# Side-chain variation in a nanobody directed at an RQC P-site tRNA stabilizing factor

The target is the RQC P-site tRNA stabilizing factor from Synergistota: MRVDKFLKLARIVKRRTVAQEMAEAGAVRVSGRVAKPSTEVRAGDQLEVDFPSRFLRVKVLTADEGEIKRKAAAFEVLEDRKVSREEPW

The starting binder is a nanobody (VHH): QVQLQESGGGLVQAGGSLRLSCTTSGFAYKIYDISWFRQAPGEEREFVGRIFIIFGDTRYADSVKGRFTISRDNAKNTFYLQMNSLKTEDTAVYYCAARRGLSEPAYWGQGTQVTVSS

The two are predicted to dock like this:
Amino acid sequence: MRVDKFLKLARIVKRRTVAQEMAEAGAVRVSGRVAKPSTEVRAGDQLEVDFPSRFLRVKVLTADEGEIKRKAAAFEVLEDRKVSREEPW
Amino acid sequence: QVQLQESGGGLVQAGGSLRLSCTTSGFAYKIYDISWFRQAPGEEREFVGRIFIIFGDTRYADSVKGRFTISRDNAKNTFYLQMNSLKTEDTAVYYCAARRGLSEPAYWGQGTQVTVSS
């Protein structure tokens, strides 16, 4: 499944267009590598997502659309932390 | 080649206003954020403010809240720092910085000097 679709279906991102823009801006990593919107996601992959005030790392449990729509757990949270954007880089 | 260039620095009296520009070029991808930092002589570099481009959110250091505003000119790929009610403490070299993602290195401009006289 495309990562932009997965982010939307798993409700990590509300809108697919935002998921696409985040991937284009390098805010999404799949198994350690910066993703494109079309990067494939499979069960066992790790996703890292950079939000303005939040860092999220998850393990993908299923990338099957039918399972996700049937409310199977799509991912397991590995790290979810609040991030301050006021500090120097 | 990715480039940022600051402009608009200069000498201004306390209580005055100044607008800095950060012109971006050479990006083959969408920028995640544009940030402003400043450094006074003998001091560490200090965060001033940031705009998150996809979301439109802004963040400001407490020392500049209510006085400084970040904005964007989409037609020109230019970002502005509007500085109002300037104080002598705002005297510094101001830098803009851009990054693709939070874990990637930032691209920095050369800096522009702002001097606020009493």
């Amino acid at each position: 499944m495309r990562v932009d679709k997965f982010l939307k279906l798993a409700r990590i991102v509300k809108r697919r267009t935002v998921a696409q823009e985040m991937a284009e801006a390098g805010a999404v990593r799949v198994s350690g590598r910066v993703a494109k919107p079309s990067t494939e996601v499979r069960a066992g992959d790790q996703l890292e997502v950079d939000f303005p005030s939040r860092f999220l790392r998850v393990k993908v449990l299923t990338a099957d659309e039918g399972e996700i729509k049937r409310k199977a757990a799509a991912f397991e949270v590995l790290e979810d932390r609040k991030v301050s954007r006021e500090e120097p880089w | 080649q990715v480039q940022l260039q600051e402009s608009g620095g200069g000498l201004v009296q306390a209580g005055g206003s100044l607008r800095l520009s950060c012109t971006t070029s050479g990006f083959a991808y969408k920028i995640y954020d544009i940030s402003w930092f400043r450094q006074a002589p003998g001091e560490e570099r200090e965060f001033v403010g940031r705009i998150f481009i996809i979301f439109g959110d802004t963040r400001y250091a407490d020392s500049v809240k209510g006085r400084f505003t970040i904005s964007r000119d989409n037609a020109k790929n230019t970002f502005y720092l509007q500085m109002n009610s300037l104080k002598t403490e705002d005297t510094a070299v101001y830098y803009c910085a851009a990054r693709r993602g939070l874990s990637e290195p930032a691209y920095w401009g050369q800096g522009t000097q702002v001097t606020v006289s009493s």

The site spans a helical face of the target (Val18, Glu21, Met22, Glu24 and Ala25), the loop that follows it, a stretch from Asp50 to Ser53, and the C-terminal tail from Arg85 to Trp89. The binder's CDR1 and CDR2 loops meet the helix, CDR3 lies against the helix end, Asp50 and the tail, and aromatic framework residues also cover the tail. Numbering is sequential along each chain and follows no antibody scheme.

All structures and effects come from computational modelling and interface scoring, not from experiment. Each candidate is made from, and compared with, the best design so far, called the parent sequence.

## K30I

The CDR1 mutation K30I is inferior to the starting design by the score. Binder Lys30 rests against Glu21, Glu24 and Ala25 of the target helix and forms a salt bridge with Glu21. With isoleucine, the binder cannot be placed reliably. A branched hydrocarbon probably suits this acidic patch less well than a flexible, positively charged side chain.

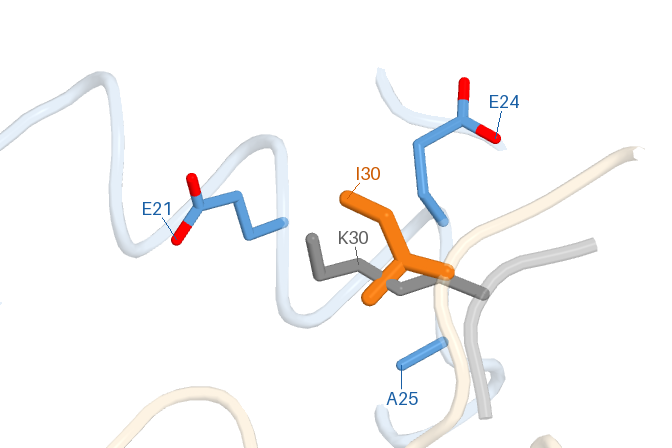
K30I beside target Glu21, Glu24 and Ala25, with the old side chain in gray, the new one in orange and target residues in blue. Here and below, any dashes link polar atoms that lie close in one sampled model; the text follows the consensus of the predictions, so the two can differ.

## I54Y

With I54Y in CDR2, the candidate is far inferior by the score. Binder Ile54 lies against target Glu21 and Met22, whereas the tyrosine variant yields no dependable model of the complex. The helix surface may leave too little room for a large phenolic ring.

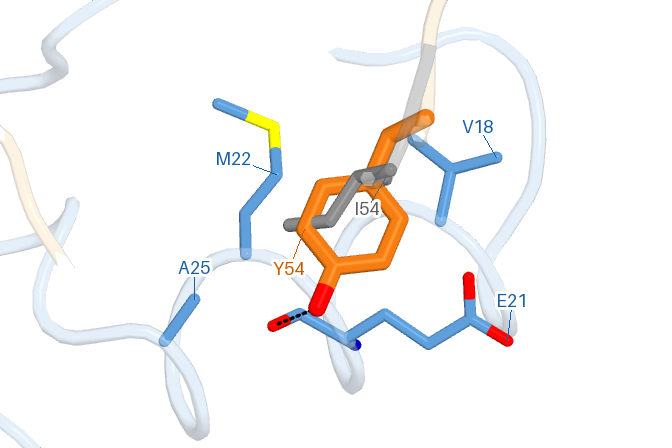
I54Y with target Val18, Glu21, Met22 and Ala25.

## Y29F

By the score, Y29F in CDR1 is superior, and this candidate becomes the parent sequence. The mutation removes only a hydroxyl group, and both rings merely graze target Glu24, so the contacts do not explain the gain. One possibility is that phenylalanine better supports the conformation of the loop.

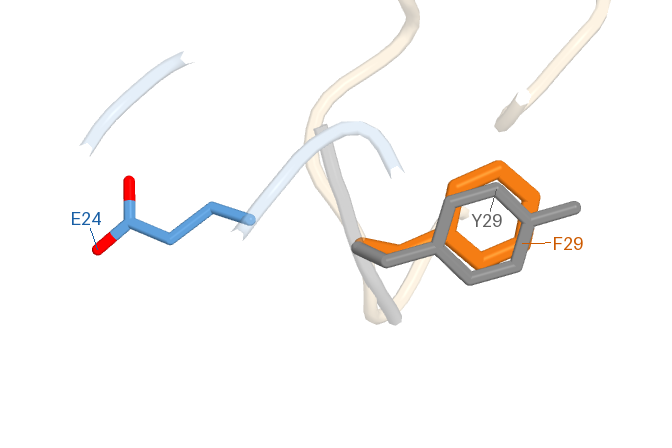
Y29F near target Glu24.

## Y32P

Y32P, also in CDR1, proves far inferior by the score. Binder Tyr32 sits against target Ala25 and Ala27 and forms a hydrogen bond to the backbone of target Asp50. No trustworthy placement emerges for the variant. Proline lacks both the aromatic ring and the hydroxyl, and it restricts the backbone, any of which could account for the loss.

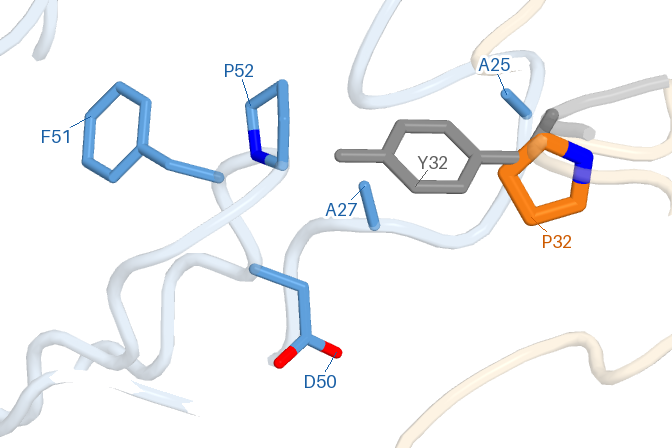
Y32P among target Ala25, Ala27, Asp50, Phe51 and Pro52.

## L102F

The candidate carrying L102F in CDR3 is superior by the score, and the mutation is carried forward. Binder Leu102 contacts target Asp50 and Arg85. Phenylalanine leaves Arg85 and settles across the target's loop residues Gly26 and Ala27 and strand residues Val28, Arg29, Glu48, Val49, Asp50 and Phe55, adding a backbone hydrogen bond to Asp50. The broad, flat ring appears to cover this surface well enough to outweigh a lost hydrogen bond between binder Ser103 and target Arg29.

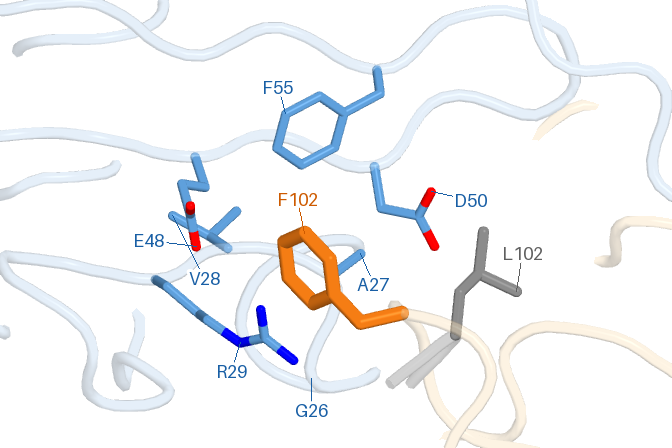
L102F with target Gly26 to Arg29, Glu48, Asp50 and Phe55.

## D33T and D57E

Together, D33T in CDR1 and D57E in CDR2 are superior by the score, and both enter the parent sequence. Neither residue at binder position 33 holds a steady contact with the target. At position 57, aspartate only brushes target Pro52, while glutamate, one methylene longer, rests against it. Binder Arg50 also gains contact with target Trp89, and binder Arg99 no longer sits close to the like charge of target Arg85. These shifts plausibly help, but the gain cannot be assigned to either mutation alone.

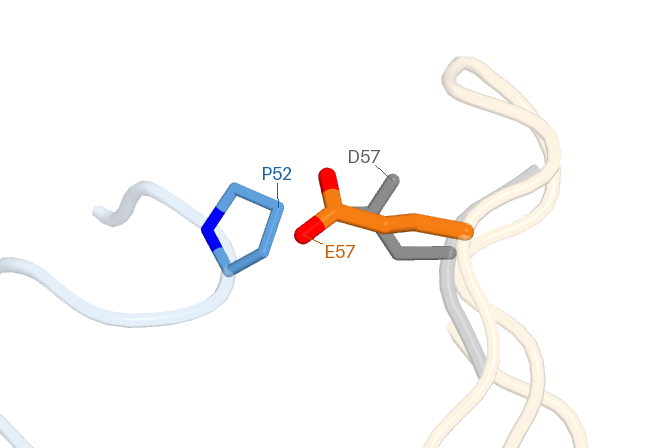
D57E beside target Pro52.

## R50W and F102R

Combining R50W in CDR2 with F102R in CDR3 gives a candidate that is far inferior by the score. Binder Arg50 forms a hydrogen bond to the backbone of target Arg85 and leans on Arg85 and Trp89; tryptophan exchanges these for contact with target Pro88. Binder Arg102 keeps the backbone hydrogen bond to target Asp50 and touches target Phe55 and Trp89, but abandons much of the surface covered by phenylalanine and approaches the positive charge of target Arg81. Either mutation could be costly, and this candidate does not separate them.

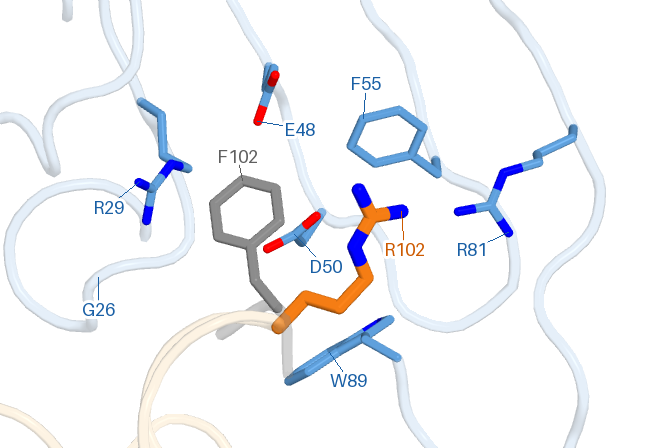
F102R with target Gly26, Arg29, Glu48, Asp50, Phe55, Arg81 and Trp89.

## R100Y and S103G

The CDR3 pair R100Y and S103G is inferior by the score. Tyrosine keeps the contact of binder Arg100 with target Ala25 and adds target Gly26 and Val34, while position 103 has no lasting target contact in either form. However, binder Phe102 loses its contact with Gly26 and its backbone hydrogen bond to target Asp50, and binder Arg50 parts from target Trp89. A competing ring or a more flexible backbone may unsettle Phe102.

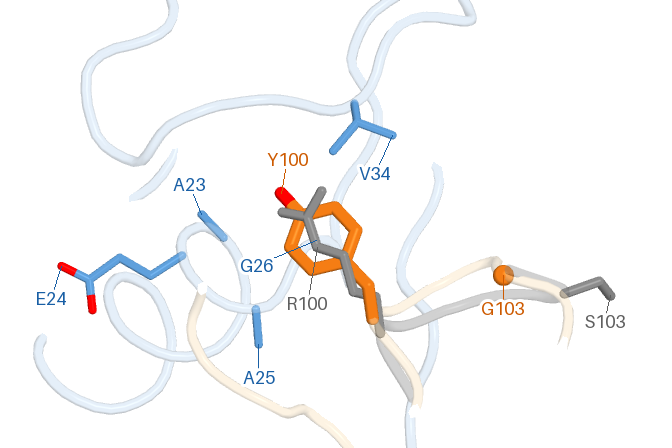
R100Y and S103G with target Ala23 to Gly26 and Val34.

## I31F

I31F in CDR1 is far inferior to the parent sequence by the score. Binder Ile31 makes only glancing contact with target Ala25, yet the phenylalanine variant has no well-defined position on the target. So slight a contact does not explain the loss, although the larger ring might crowd the helix or distort its own loop.

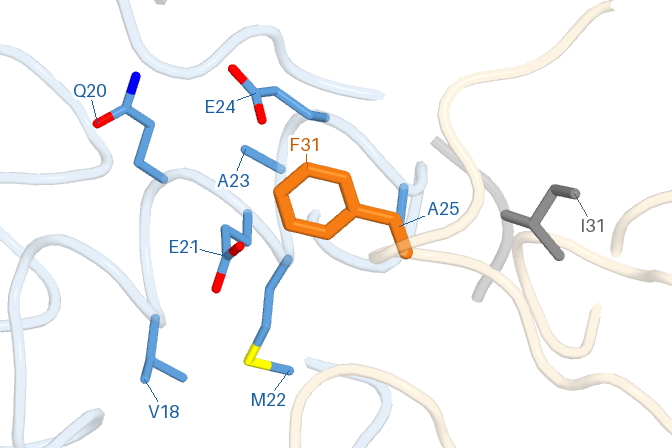
I31F, laid onto the pose of the parent sequence, with target Val18 and Gln20 to Ala25.

## I54V

The CDR2 mutation I54V is about equivalent by the score, and the parent sequence keeps isoleucine. Valine contacts target Val18 and Glu21 in place of Glu21 and Met22. Binder Arg99 gains a hydrogen bond to the backbone of target Trp89, while binder Lys30 loses its salt bridge to Glu21 and binder Arg50 its contact with Trp89. Set beside the tyrosine result, this suggests that position 54 suits compact aliphatic side chains.

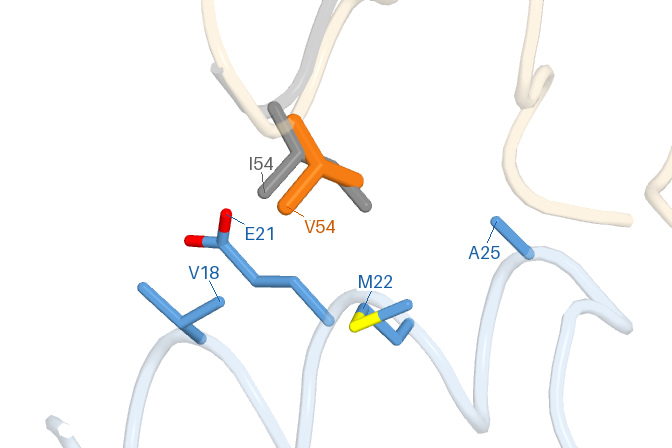
I54V with target Val18, Glu21, Met22 and Ala25.

## F52Y and G101A

When F52Y in CDR2 accompanies G101A in CDR3, the result is inferior by the score. Binder Phe52 touches target Pro52 and Arg85, but tyrosine retains only Pro52. Binder Ala101 preserves the main-chain hydrogen bond with target Ala25 and adds contact with target Ala27 and Asp50. The cost could lie in the lost tail contact or in a methyl group pressed into a narrow space; neither mutation is tested alone.

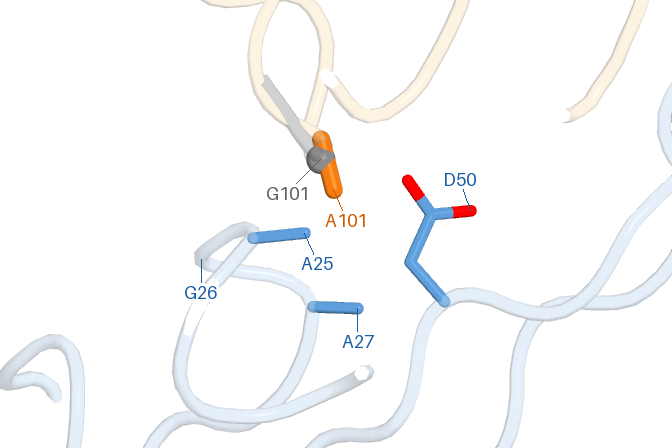
G101A with target Ala25, Gly26, Ala27 and Asp50.

## F55L and R99Y

By the score, the combination of F55L in CDR2 and R99Y in CDR3 is far inferior. In the parent sequence, binder Phe55 spans target Val18, Met22 and Pro52, and binder Arg99 lies against target Trp89. The variant's arrangement is too uncertain to assign contacts. Leucine may underfill the hydrophobic patch, or tyrosine may fit poorly beside the tail.

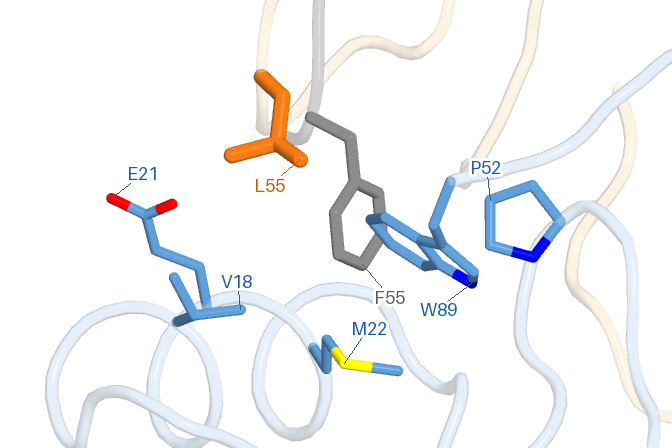
F55L with target Val18, Glu21, Met22, Pro52 and Trp89.

## F29L

F29L in CDR1 leaves the candidate inferior by the score. Like phenylalanine, leucine scarcely reaches target Glu24, so direct contact offers no explanation. Other contacts shift in both directions: binder Gly101 gains a main-chain hydrogen bond with target Gly26, for example, while binder Lys30, Arg50 and Phe102 lose packing against target Glu21, Arg85 and Gly26, respectively. The advantage of phenylalanine over both tyrosine and leucine suggests that a nonpolar aromatic ring helps to shape CDR1.

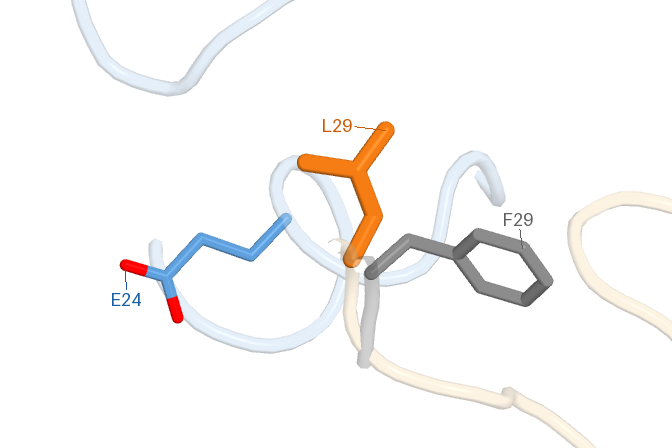
F29L near target Glu24.

## G101W

The CDR3 candidate G101W is far inferior by the score. Binder Gly101 comes close enough to target Ala25 for their backbones to form a hydrogen bond, and with tryptophan no reliable complex is predicted. The indole probably cannot fit where the chains approach so closely, given that even alanine reaches target Ala27 and Asp50.

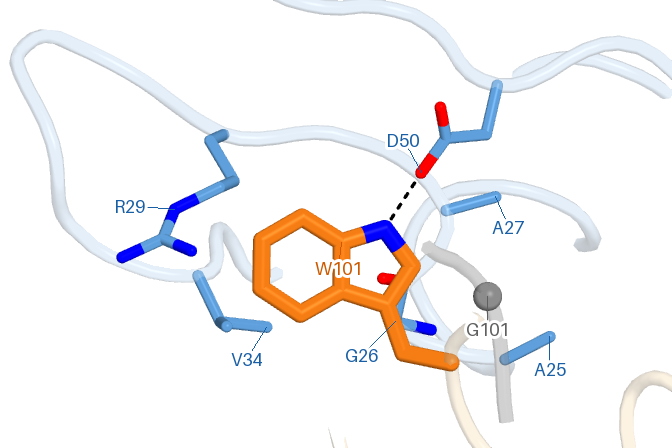
G101W with target Ala25 to Ala27, Arg29, Val34 and Asp50.

## I54V and F102R

Pairing I54V with F102R is inferior by the score. Binder Val54 retains the contacts of isoleucine with target Glu21 and Met22. Binder Arg102 keeps the backbone hydrogen bond and adds a salt bridge to target Asp50, but moves from the target's Gly26 to Arg29 segment toward Val83 and Trp89, near the like charge of Arg81. Since I54V alone is about neutral, F102R is the likely cause, and the salt bridge apparently cannot replace the aromatic packing. The larger loss when F102R accompanies R50W suggests that R50W carries its own cost.

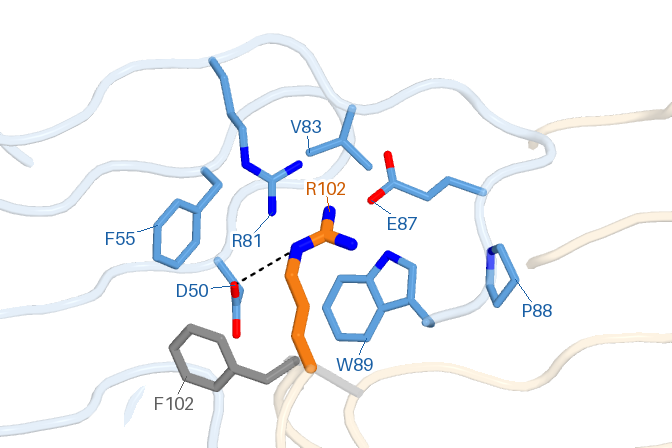
F102R with target Asp50, Phe55, Arg81, Val83 and Glu87 to Trp89.

## E57A

The CDR2 mutation E57A is inferior by the score, so glutamate stays. Alanine loses the contact with target Pro52, and the salt bridge between binder Lys30 and target Glu21 also disappears. Because the shorter aspartate hardly reaches Pro52 either, side-chain length seems to matter here.

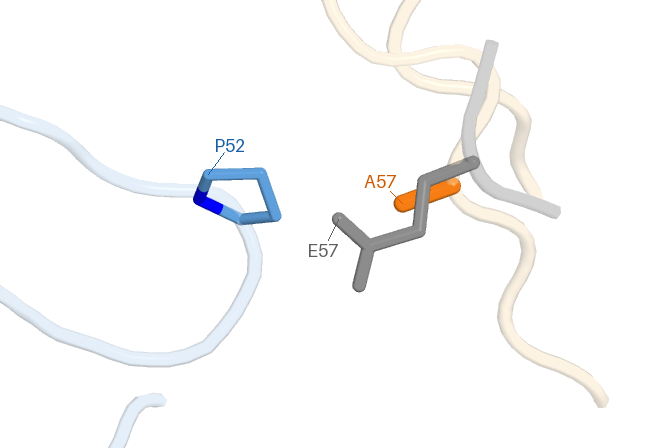
E57A beside target Pro52.

## Y29F, D33T, D57E and L102F combined

The best design carries these four mutations. It is far superior to the starting design by the score, and its interface is predicted with confidence.

Its sequence is: QVQLQESGGGLVQAGGSLRLSCTTSGFAFKIYTISWFRQAPGEEREFVGRIFIIFGETRYADSVKGRFTISRDNAKNTFYLQMNSLKTEDTAVYYCAARRGFSEPAYWGQGTQVTVSS

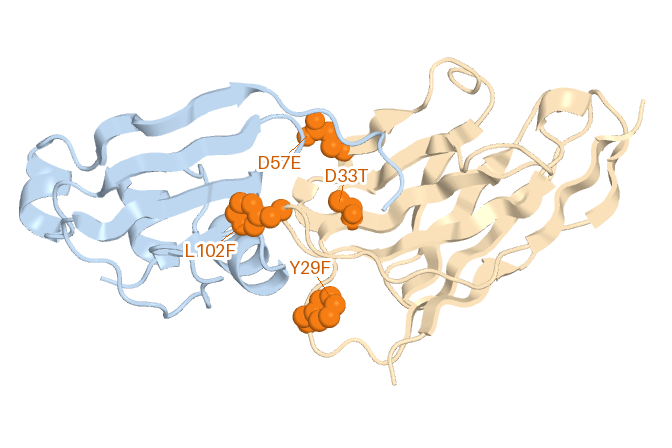
The whole final complex, with the target in pale blue, the binder in pale orange and the side chains changed by Y29F, D33T, D57E and L102F as orange spheres.

Along the target helix, the predictions favor a binder with lysine at position 30 facing the glutamates, a compact isoleucine or valine at 54, and Tyr32 linking the helix end to the backbone of target Asp50. In CDR3 they favor glycine at 101 for a close backbone approach and phenylalanine at 102 to cover the target's loop and strands. Glutamate at 57 is preferred beside target Pro52, and phenylalanine at 29 seems to contribute indirectly. Binder Phe55 on the hydrophobic patch and Arg50, Phe52 and Arg99 along the tail appear worth keeping, although the evidence for each comes only from paired mutations.

The predictions disfavor bulky aromatic residues at binder positions 31, 54 and 101, proline at 32, isoleucine at 30, leucine at 29, alanine at 57 and arginine at 102. They also caution against adding a contact or a salt bridge at the expense of the packing that Phe102 provides.